The target was the Saposin B-type domain-containing protein from Panagrellus redivivus.

Target sequence: MNAVTVLVFAAFAAVALSDPDPCTGCLENMVDIRAELGNDGKGASVDALLAALKHACEKRYPDKLLECYTASISQAPAVEALLDAGKSDKEICVAAGRCA

Starting minibinder sequence: NKEVESYLQTADRIMGHFFDFAVEEKDPELSEEQFNKLGDTLAEELRKLLEQNGVSEEEKEKYMKKFKKKYKYYEKKFKKKINQ

The two are predicted to dock like this:
Amino acid sequence: MNAVTVLVFAAFAAVALSDPDPCTGCLENMVDIRAELGNDGKGASVDALLAALKHACEKRYPDKLLECYTASISQAPAVEALLDAGKSDKEICVAAGRCA
Amino acid sequence: NKEVESYLQTADRIMGHFFDFAVEEKDPELSEEQFNKLGDTLAEELRKLLEQNGVSEEEKEKYMKKFKKKYKYYEKKFKKKINQ
């Protein structure tokens, strides 16, 4: 699987959420996501990942929940692959276009 | 192609989870707008995945049609919700 291709759309999420610091938000989301999934997020089902992404959106972006959820789940295949590959939160958030 | 088939299954699950979530949303126009953005993102990734896997133009068209059928199914469901 080539997760690099999925990452081209990540900048879209930053605009939709009106977040001036999407990098910090993404890094904090990844801490919460890994904690919810267990096993550093490795081997998580699609359903579990989508639920964790929703919960992160509810916590960080309750006023923009639908927009956050849309952007997050559109990236779910790439996030799953990077988690399984043991990539760091920074690597994932760079790949997602939320960090530089 | 196993990677493309796996992606299509995941994309279908993503669209289904989105619809189930969005039916509770009080703003149906925003829900449809966000679903269109989701569909566009998933379609673009599918195109890139097909290119990376070197599938024939005939197979690309087949896979894109499969995705579009699922997308149109949910698009139609959103339009019914708006018209209620």

All structures and binding effects described here were predicted by computation, and none was measured experimentally.

The first mutant was F18L/Q34E/E51V. Binder Phe18 lay against target Leu66, Thr70 and Ile73, Gln34 met target Leu66, Glu67 and Thr70, and Glu51 had no stable contact. When these edits entered the starting design, predicted binding declined sharply. No reliable bound structure emerged. The smaller leucine may have left a hydrophobic patch underfilled, though its effect was not isolated.

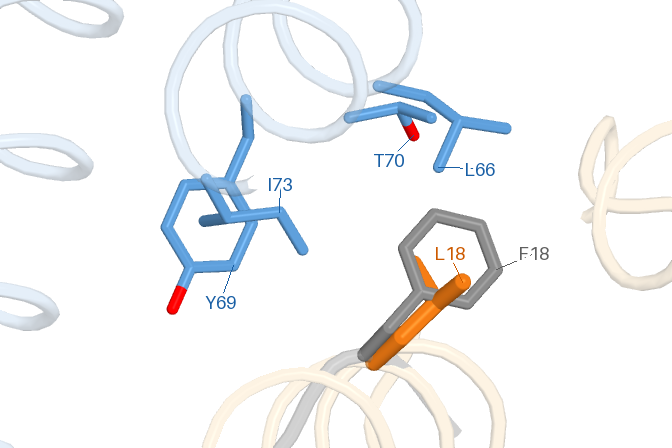
F18L near target Leu66, Tyr69, Thr70 and Ile73, with the old side chain gray, the new one orange and target residues blue. In every panel, a dashed line is a polar contact in that particular model; only those that persist from model to model count as bonds in the text.

In E3D/I14L/Q34R, binder Ile14 had rested on target Leu50, Ile73 and Pro77, Gln34 had adjoined target Thr70, and Glu3 had lacked a steady partner. Predicted binding fell far short of the starting design's, with no dependable placement. Leucine's different branching or arginine's length could have spoiled the fit.

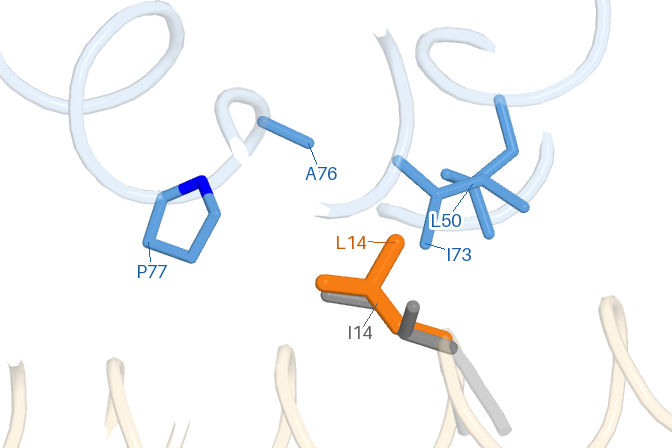
I14L beside target Leu50, Ile73, Ala76 and Pro77.

Y7R/I14Y/E44Y replaced binder Tyr7 and Ile14, both touching target Pro77, and Glu44, which had no lasting contact. Against the starting design, it lost heavily on predicted affinity. The complex was uncertain, but tyrosine may have been too large for the nonpolar site around position 14.

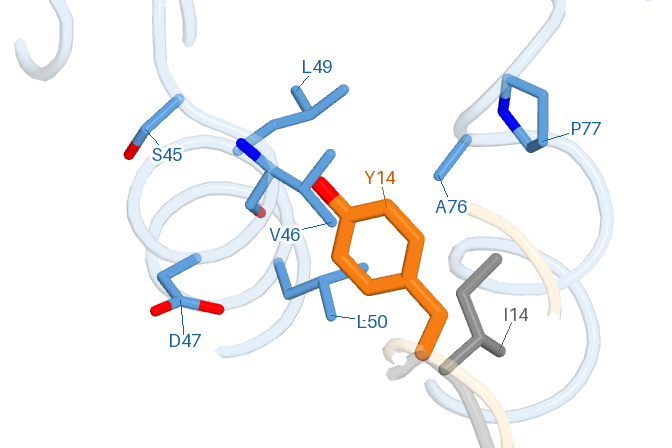
I14Y laid onto the earlier design's pose, near target Val46, Asp47, Leu50 and Pro77.

S31A/Q34E/E45S altered the binder's second helix. Ser31 had grazed target Leu66, Gln34 had met target Leu66, Glu67 and Thr70, and Glu45 had brushed target Val6 and Phe9. The target was predicted to find this mutant a tighter partner than the starting design. Glu34 kept its neighbors and added a hydrogen bond to target Thr70, while Ala31 and Ser45 made only glancing contacts. A carboxylate is a good acceptor for a threonine hydroxyl, but no edit could be credited alone. All three were carried forward.

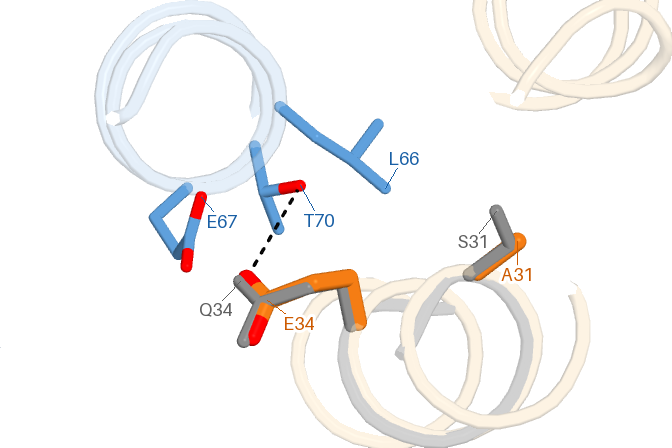
Q34E and S31A beside target Leu66, Glu67 and Thr70.

Next came F21V/E25L/F35H. Binder Phe21 had covered target Lys54, Leu65, Leu66 and Tyr69, Glu25 had leaned on target Leu66, and Phe35 had no steady contact. With these edits in the best design so far, modelled binding improved. Val21 retained target Lys54 and Tyr69, while binder Leu25 and, newly, Ala22 lay against target Leu66. A more hydrophobic setting for that leucine plausibly helped, though the edits were not separated. All three were kept.

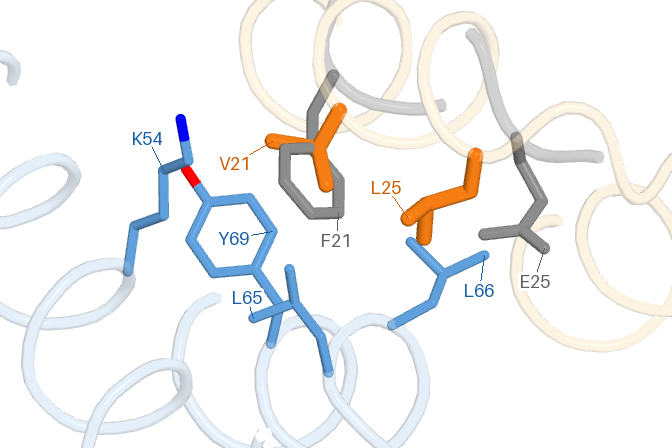
F21V and E25L beside target Lys54, Leu65, Leu66 and Tyr69.

K60Q/K69A/Y73K changed residues of the binder's third helix, none in steady contact with the target. In predicted binding, it underperformed the best design so far. The new residues also stayed off the interface, so contacts did not explain the loss.

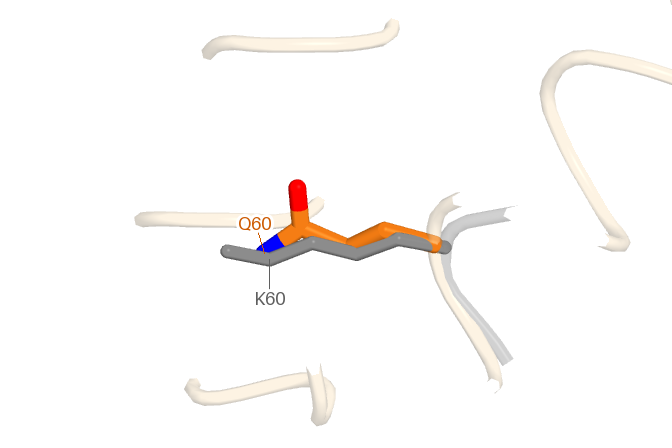
K60Q, with the old binder laid onto the new pose and no target residue close enough to draw.

In A31S/K48Q/F78L, binder Ala31 and Lys48 had skimmed target Leu66 and Val6, respectively, and Phe78 had no regular contact. The mutant roughly tied the best design so far on predicted affinity and was not kept. Ser31 still grazed target Leu66 and Gln48 brushed target Leu7, suggesting that these marginal contacts mattered little.

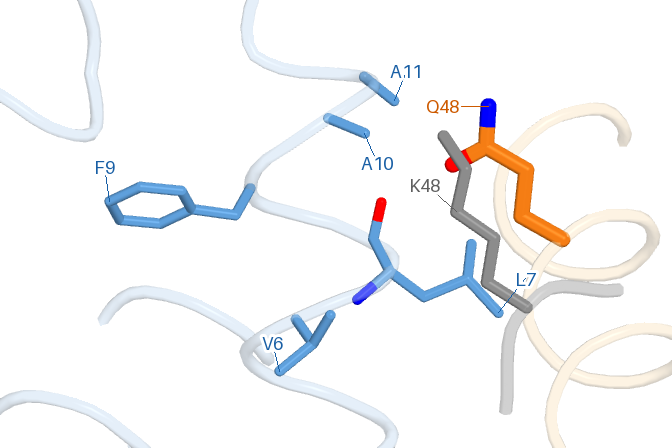
K48Q near target Val6, Leu7, Phe9 and Ala10.

H17N/V21L/A31L followed. Binder His17 had hydrogen-bonded to target Asp47 and rested against it and Leu50; Val21 had met target Lys54 and Tyr69, and Ala31 had grazed target Leu66. The mutant was modelled as a looser partner than the best design so far. Asn17 kept the hydrogen bond and target Leu50 but no longer nestled against Asp47. Leu21 traded target Lys54 for Leu65, and Leu31 remained marginal. Preserving the hydrogen bond was apparently insufficient when the surrounding packing changed.

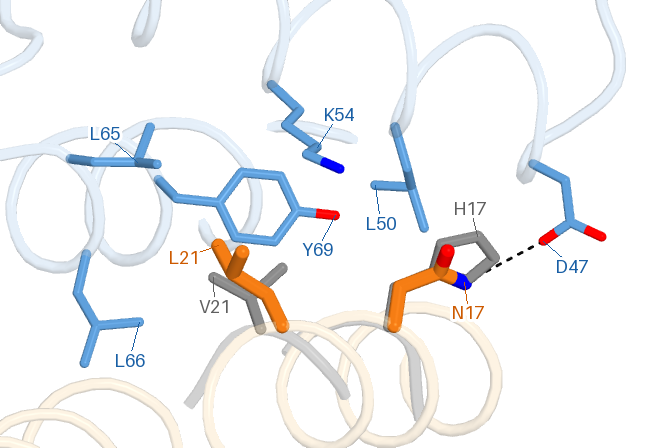
V21L and H17N near target Asp47, Leu50, Lys54, Leu65 and Tyr69.

R13S/L30A/E34D replaced binder Arg13, salt-bridged to target Asp47, Leu30, lying on target Leu66 and Glu67, and Glu34, hydrogen-bonded to target Thr70. When it was introduced into the best design so far, predicted binding dropped steeply. No trustworthy complex resulted. All three side chains became shorter and may have stopped reaching their partners.

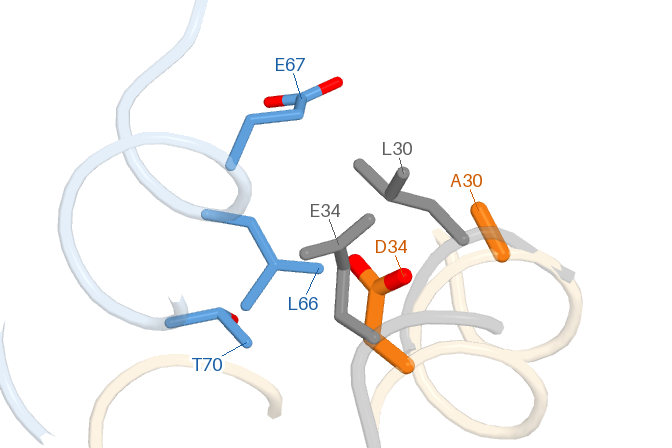
E34D and L30A beside target Leu66, Glu67 and Thr70.

In E3A/E34Q/K70I, binder Glu3 had brushed target Asn2, Glu34 had bonded to target Thr70, and Lys70 had no stable contact. Computed binding paralleled that of the best design so far, which was retained. Ala3 and Ile70 had no steady partners, and Gln34 preserved the packing and hydrogen bond. The negative charge at position 34 therefore seemed dispensable.

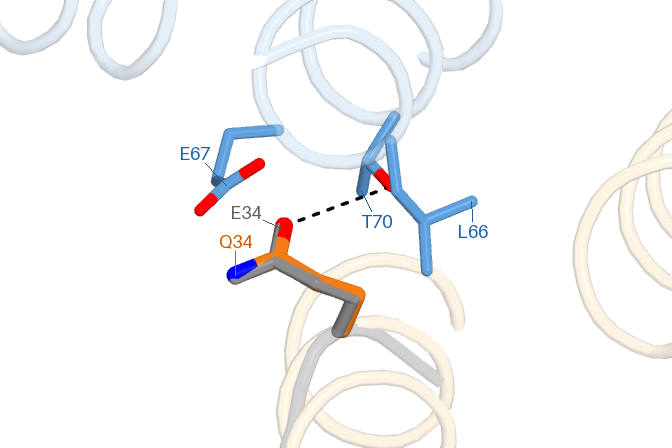
E34Q beside target Leu66, Glu67 and Thr70.

I14W/H17V/L38A changed binder Ile14, amid target Leu50, Ile73 and Pro77, His17, bonded to target Asp47, and Leu38, on target Ile73 and Ser74. Against the best design so far, it lost greatly on predicted affinity and could not be placed reliably. Tryptophan may have crowded the site, while valine could offer no side-chain hydrogen bond and alanine little packing surface.

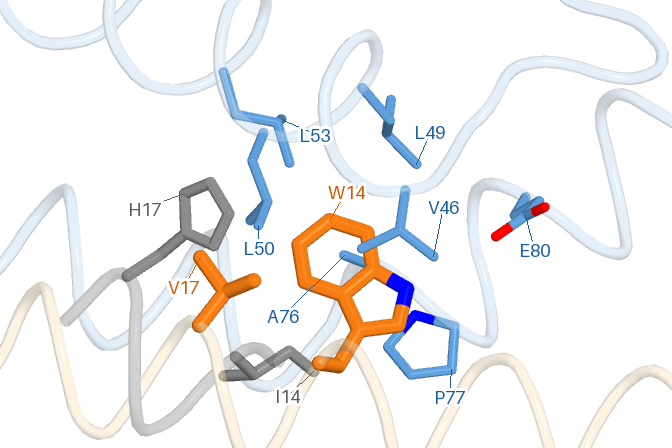
I14W and H17V near target Val46, Leu49, Leu50, Leu53 and Pro77.

I14L/E34T/Q52Y replaced binder Ile14 in that same hydrophobic site, Glu34 at target Thr70, and Gln52, which rested on target Thr5. The target was expected to find it a far looser partner than the best design so far. The binding geometry was unresolved; altered branching at 14 or shorter reach at 34 might have contributed.

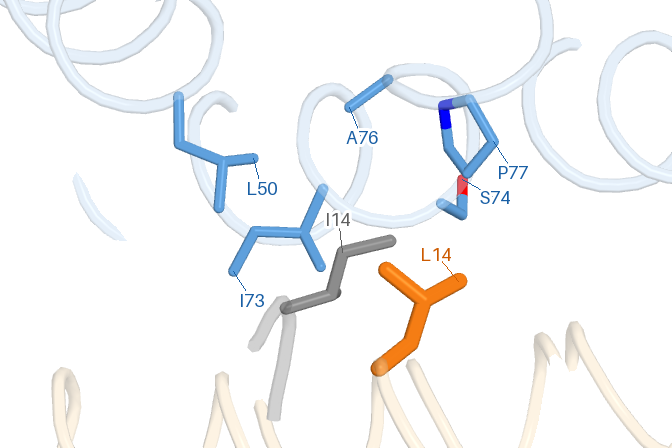
I14L near target Leu50, Ile73, Ser74, Ala76 and Pro77.

In E3Q/V21I/E34R, binder Glu3 had skimmed target Asn2, Val21 had met target Lys54 and Tyr69, and Glu34 had lain along target Leu66, Glu67 and Thr70. With these edits in the best design so far, predicted binding declined severely, leaving no credible arrangement. Arginine's bulk may have outweighed any attraction to target Glu67, although Ile21 could also have been responsible.

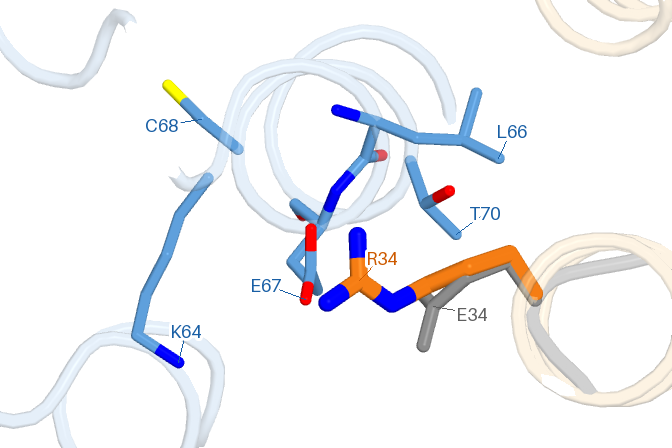
E34R laid onto the earlier design's pose, near target Lys64, Leu66, Glu67 and Thr70.

I14L/L38K/Q52H altered binder Ile14 and Leu38, which shared target Ile73, and Gln52, at target Thr5. Its modelled binding greatly underperformed the best design so far, and its placement was uncertain. Lysine may have brought charge into a nonpolar contact. Every I14L mutant had now fared badly, though always alongside other edits.

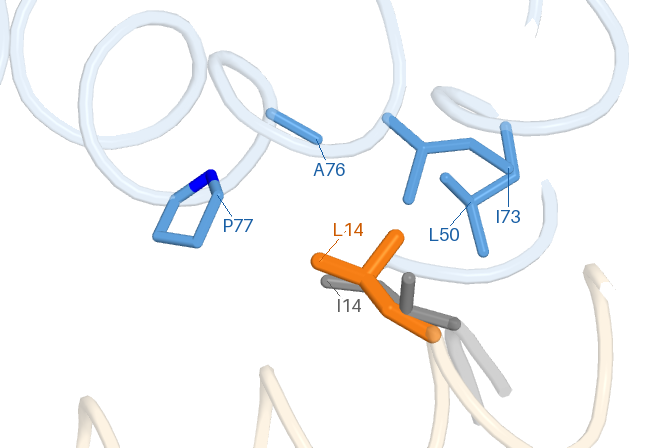
I14L with target Leu50, Ile73, Ala76 and Pro77.

In Y7F/E34Q/S45Q, binder Tyr7 had rested on target Pro77, Glu34 had bonded to target Thr70, and Ser45 had grazed target Val6. Predicted affinity was about level with the best design so far, which stayed. Phe7 and Gln34 preserved their contacts, suggesting that the tyrosine hydroxyl was unnecessary. Gln45 added a hydrogen bond to the backbone of target Ser74 without evident net benefit.

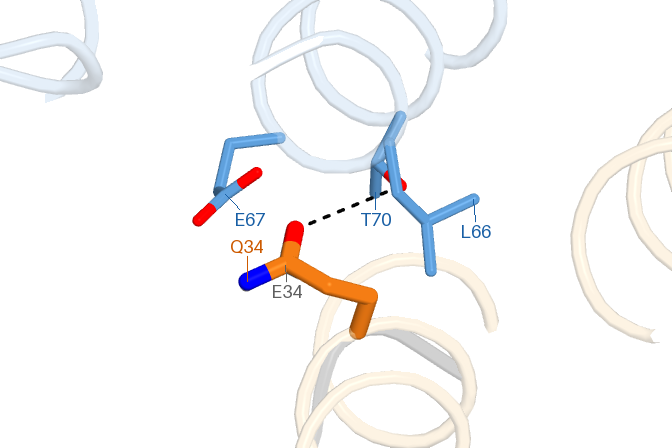
E34Q with target Leu66, Glu67 and Thr70.

Y7L/V21I/Q52F replaced binder Tyr7 at target Pro77, Val21 at target Lys54 and Tyr69, and Gln52 at target Thr5. It was predicted to be a much looser partner than the best design so far. Leu7 and Ile21 kept those neighbors and Phe52 met target Ala3, but the binder shifted and its Ala22 left target Leu66. The new shapes may have disturbed how the first helix was seated.

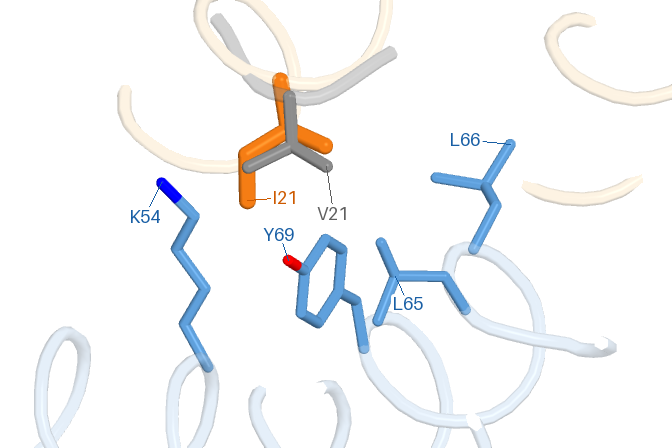
V21I beside target Lys54, Leu65, Leu66 and Tyr69.

In Y7I/L42F/Q52P, binder Tyr7 and Gln52 had touched target Pro77 and Thr5, respectively, and Leu42 had just reached target Ser74. When these edits entered the best design so far, computed binding fell drastically. No convincing complex formed. Losing the ring at 7 or disrupting the second helix with proline were possible causes.

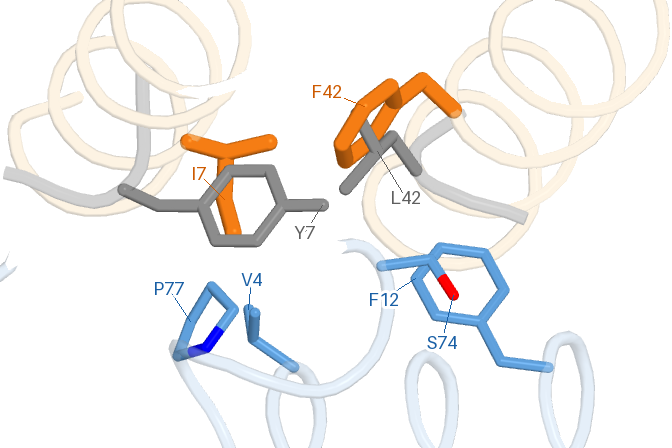
Y7I and L42F near target Val4, Phe12, Ser74 and Pro77.

E3S/H17F/T41H changed binder Glu3, grazing target Asn2, His17, bonded to target Asp47, and Thr41, against target Ser74. Its predicted binding trailed the best design so far. Phe17 met target Leu50, Lys54 and Ile73, His41 met target Ala10, Phe12 and Ser74, and Ser3 had no steady contact. The added packing perhaps failed to repay the lost bond to target Asp47.

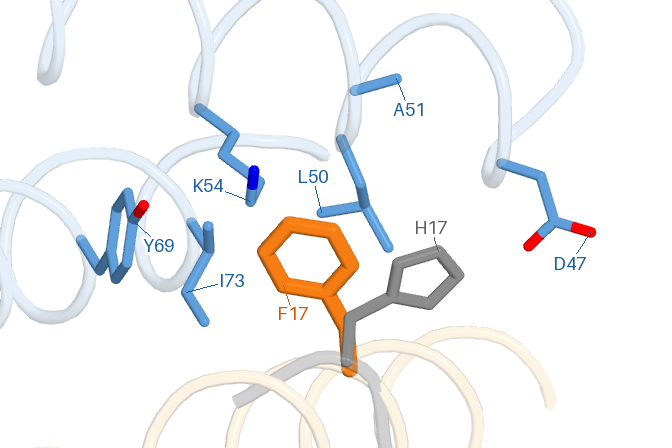
H17F near target Asp47, Leu50, Lys54, Tyr69 and Ile73.

In E34R/L38M/K48L, binder Glu34 had bonded to target Thr70, Leu38 had covered target Ile73 and Ser74, and Lys48 had brushed target Val6. Against the best design so far, it lost heavily on predicted affinity. Arg34 hydrogen-bonded to the backbone of target Glu67, Met38 kept only target Ser74, and Leu48 grazed target Leu7. The binder shifted, its His17 switching its hydrogen bond from target Asp47 to Tyr69 and its Phe18 leaving target Leu66. Longer side chains on the second helix may thus have displaced the first.

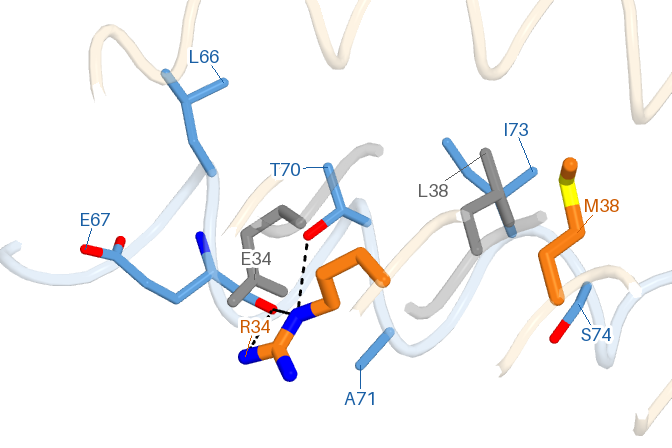
E34R and L38M near target Glu67, Thr70, Ala71, Ile73 and Ser74.

The best design overall combined S31A/Q34E/E45S with F21V/E25L/F35H. It was predicted to bind better than the start, with a confidently modelled interface.

Final sequence: NKEVESYLQTADRIMGHFFDVAVELKDPELAEEEHNKLGDTLAESLRKLLEQNGVSEEEKEKYMKKFKKKYKYYEKKFKKKINQ

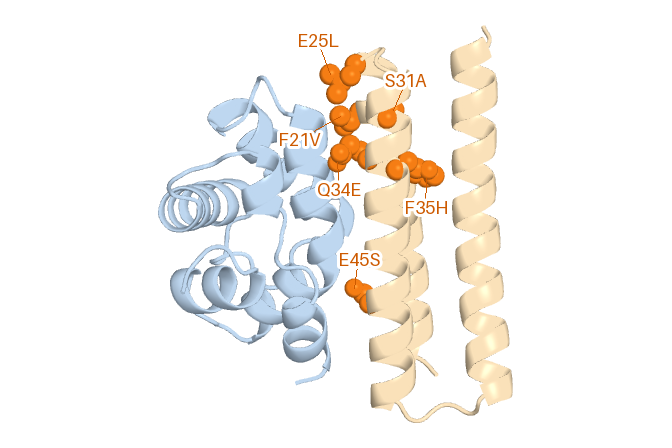
The final complex, with the target pale blue, the binder pale orange and side chains differing from the start as orange spheres.

Overall, the predictions favored a closely fitted hydrophobic face on the binder's first two helices. Binder Ile14, Phe18 and Leu38 surrounded target Ile73, and an aromatic residue at 7, tyrosine or phenylalanine, suited target Pro77. Nonpolar binder Ala22, Leu25 and Leu30 gathered around target Leu66, while compact Val21 met target Lys54 and Tyr69. The favored polar contacts were binder Arg13 and His17 at target Asp47, and glutamate or glutamine at 34 bonding to target Thr70.

The predictions disfavored mutants that reshaped binder Ile14, shrank Phe18, Arg13 or Leu30, replaced His17, Leu38 or Gln52, or removed the ring at 7. They also went against leucine or isoleucine at 21, and arginine, aspartate or threonine at 34. Because every mutant combined several edits, these preferences remained inferences about individual positions.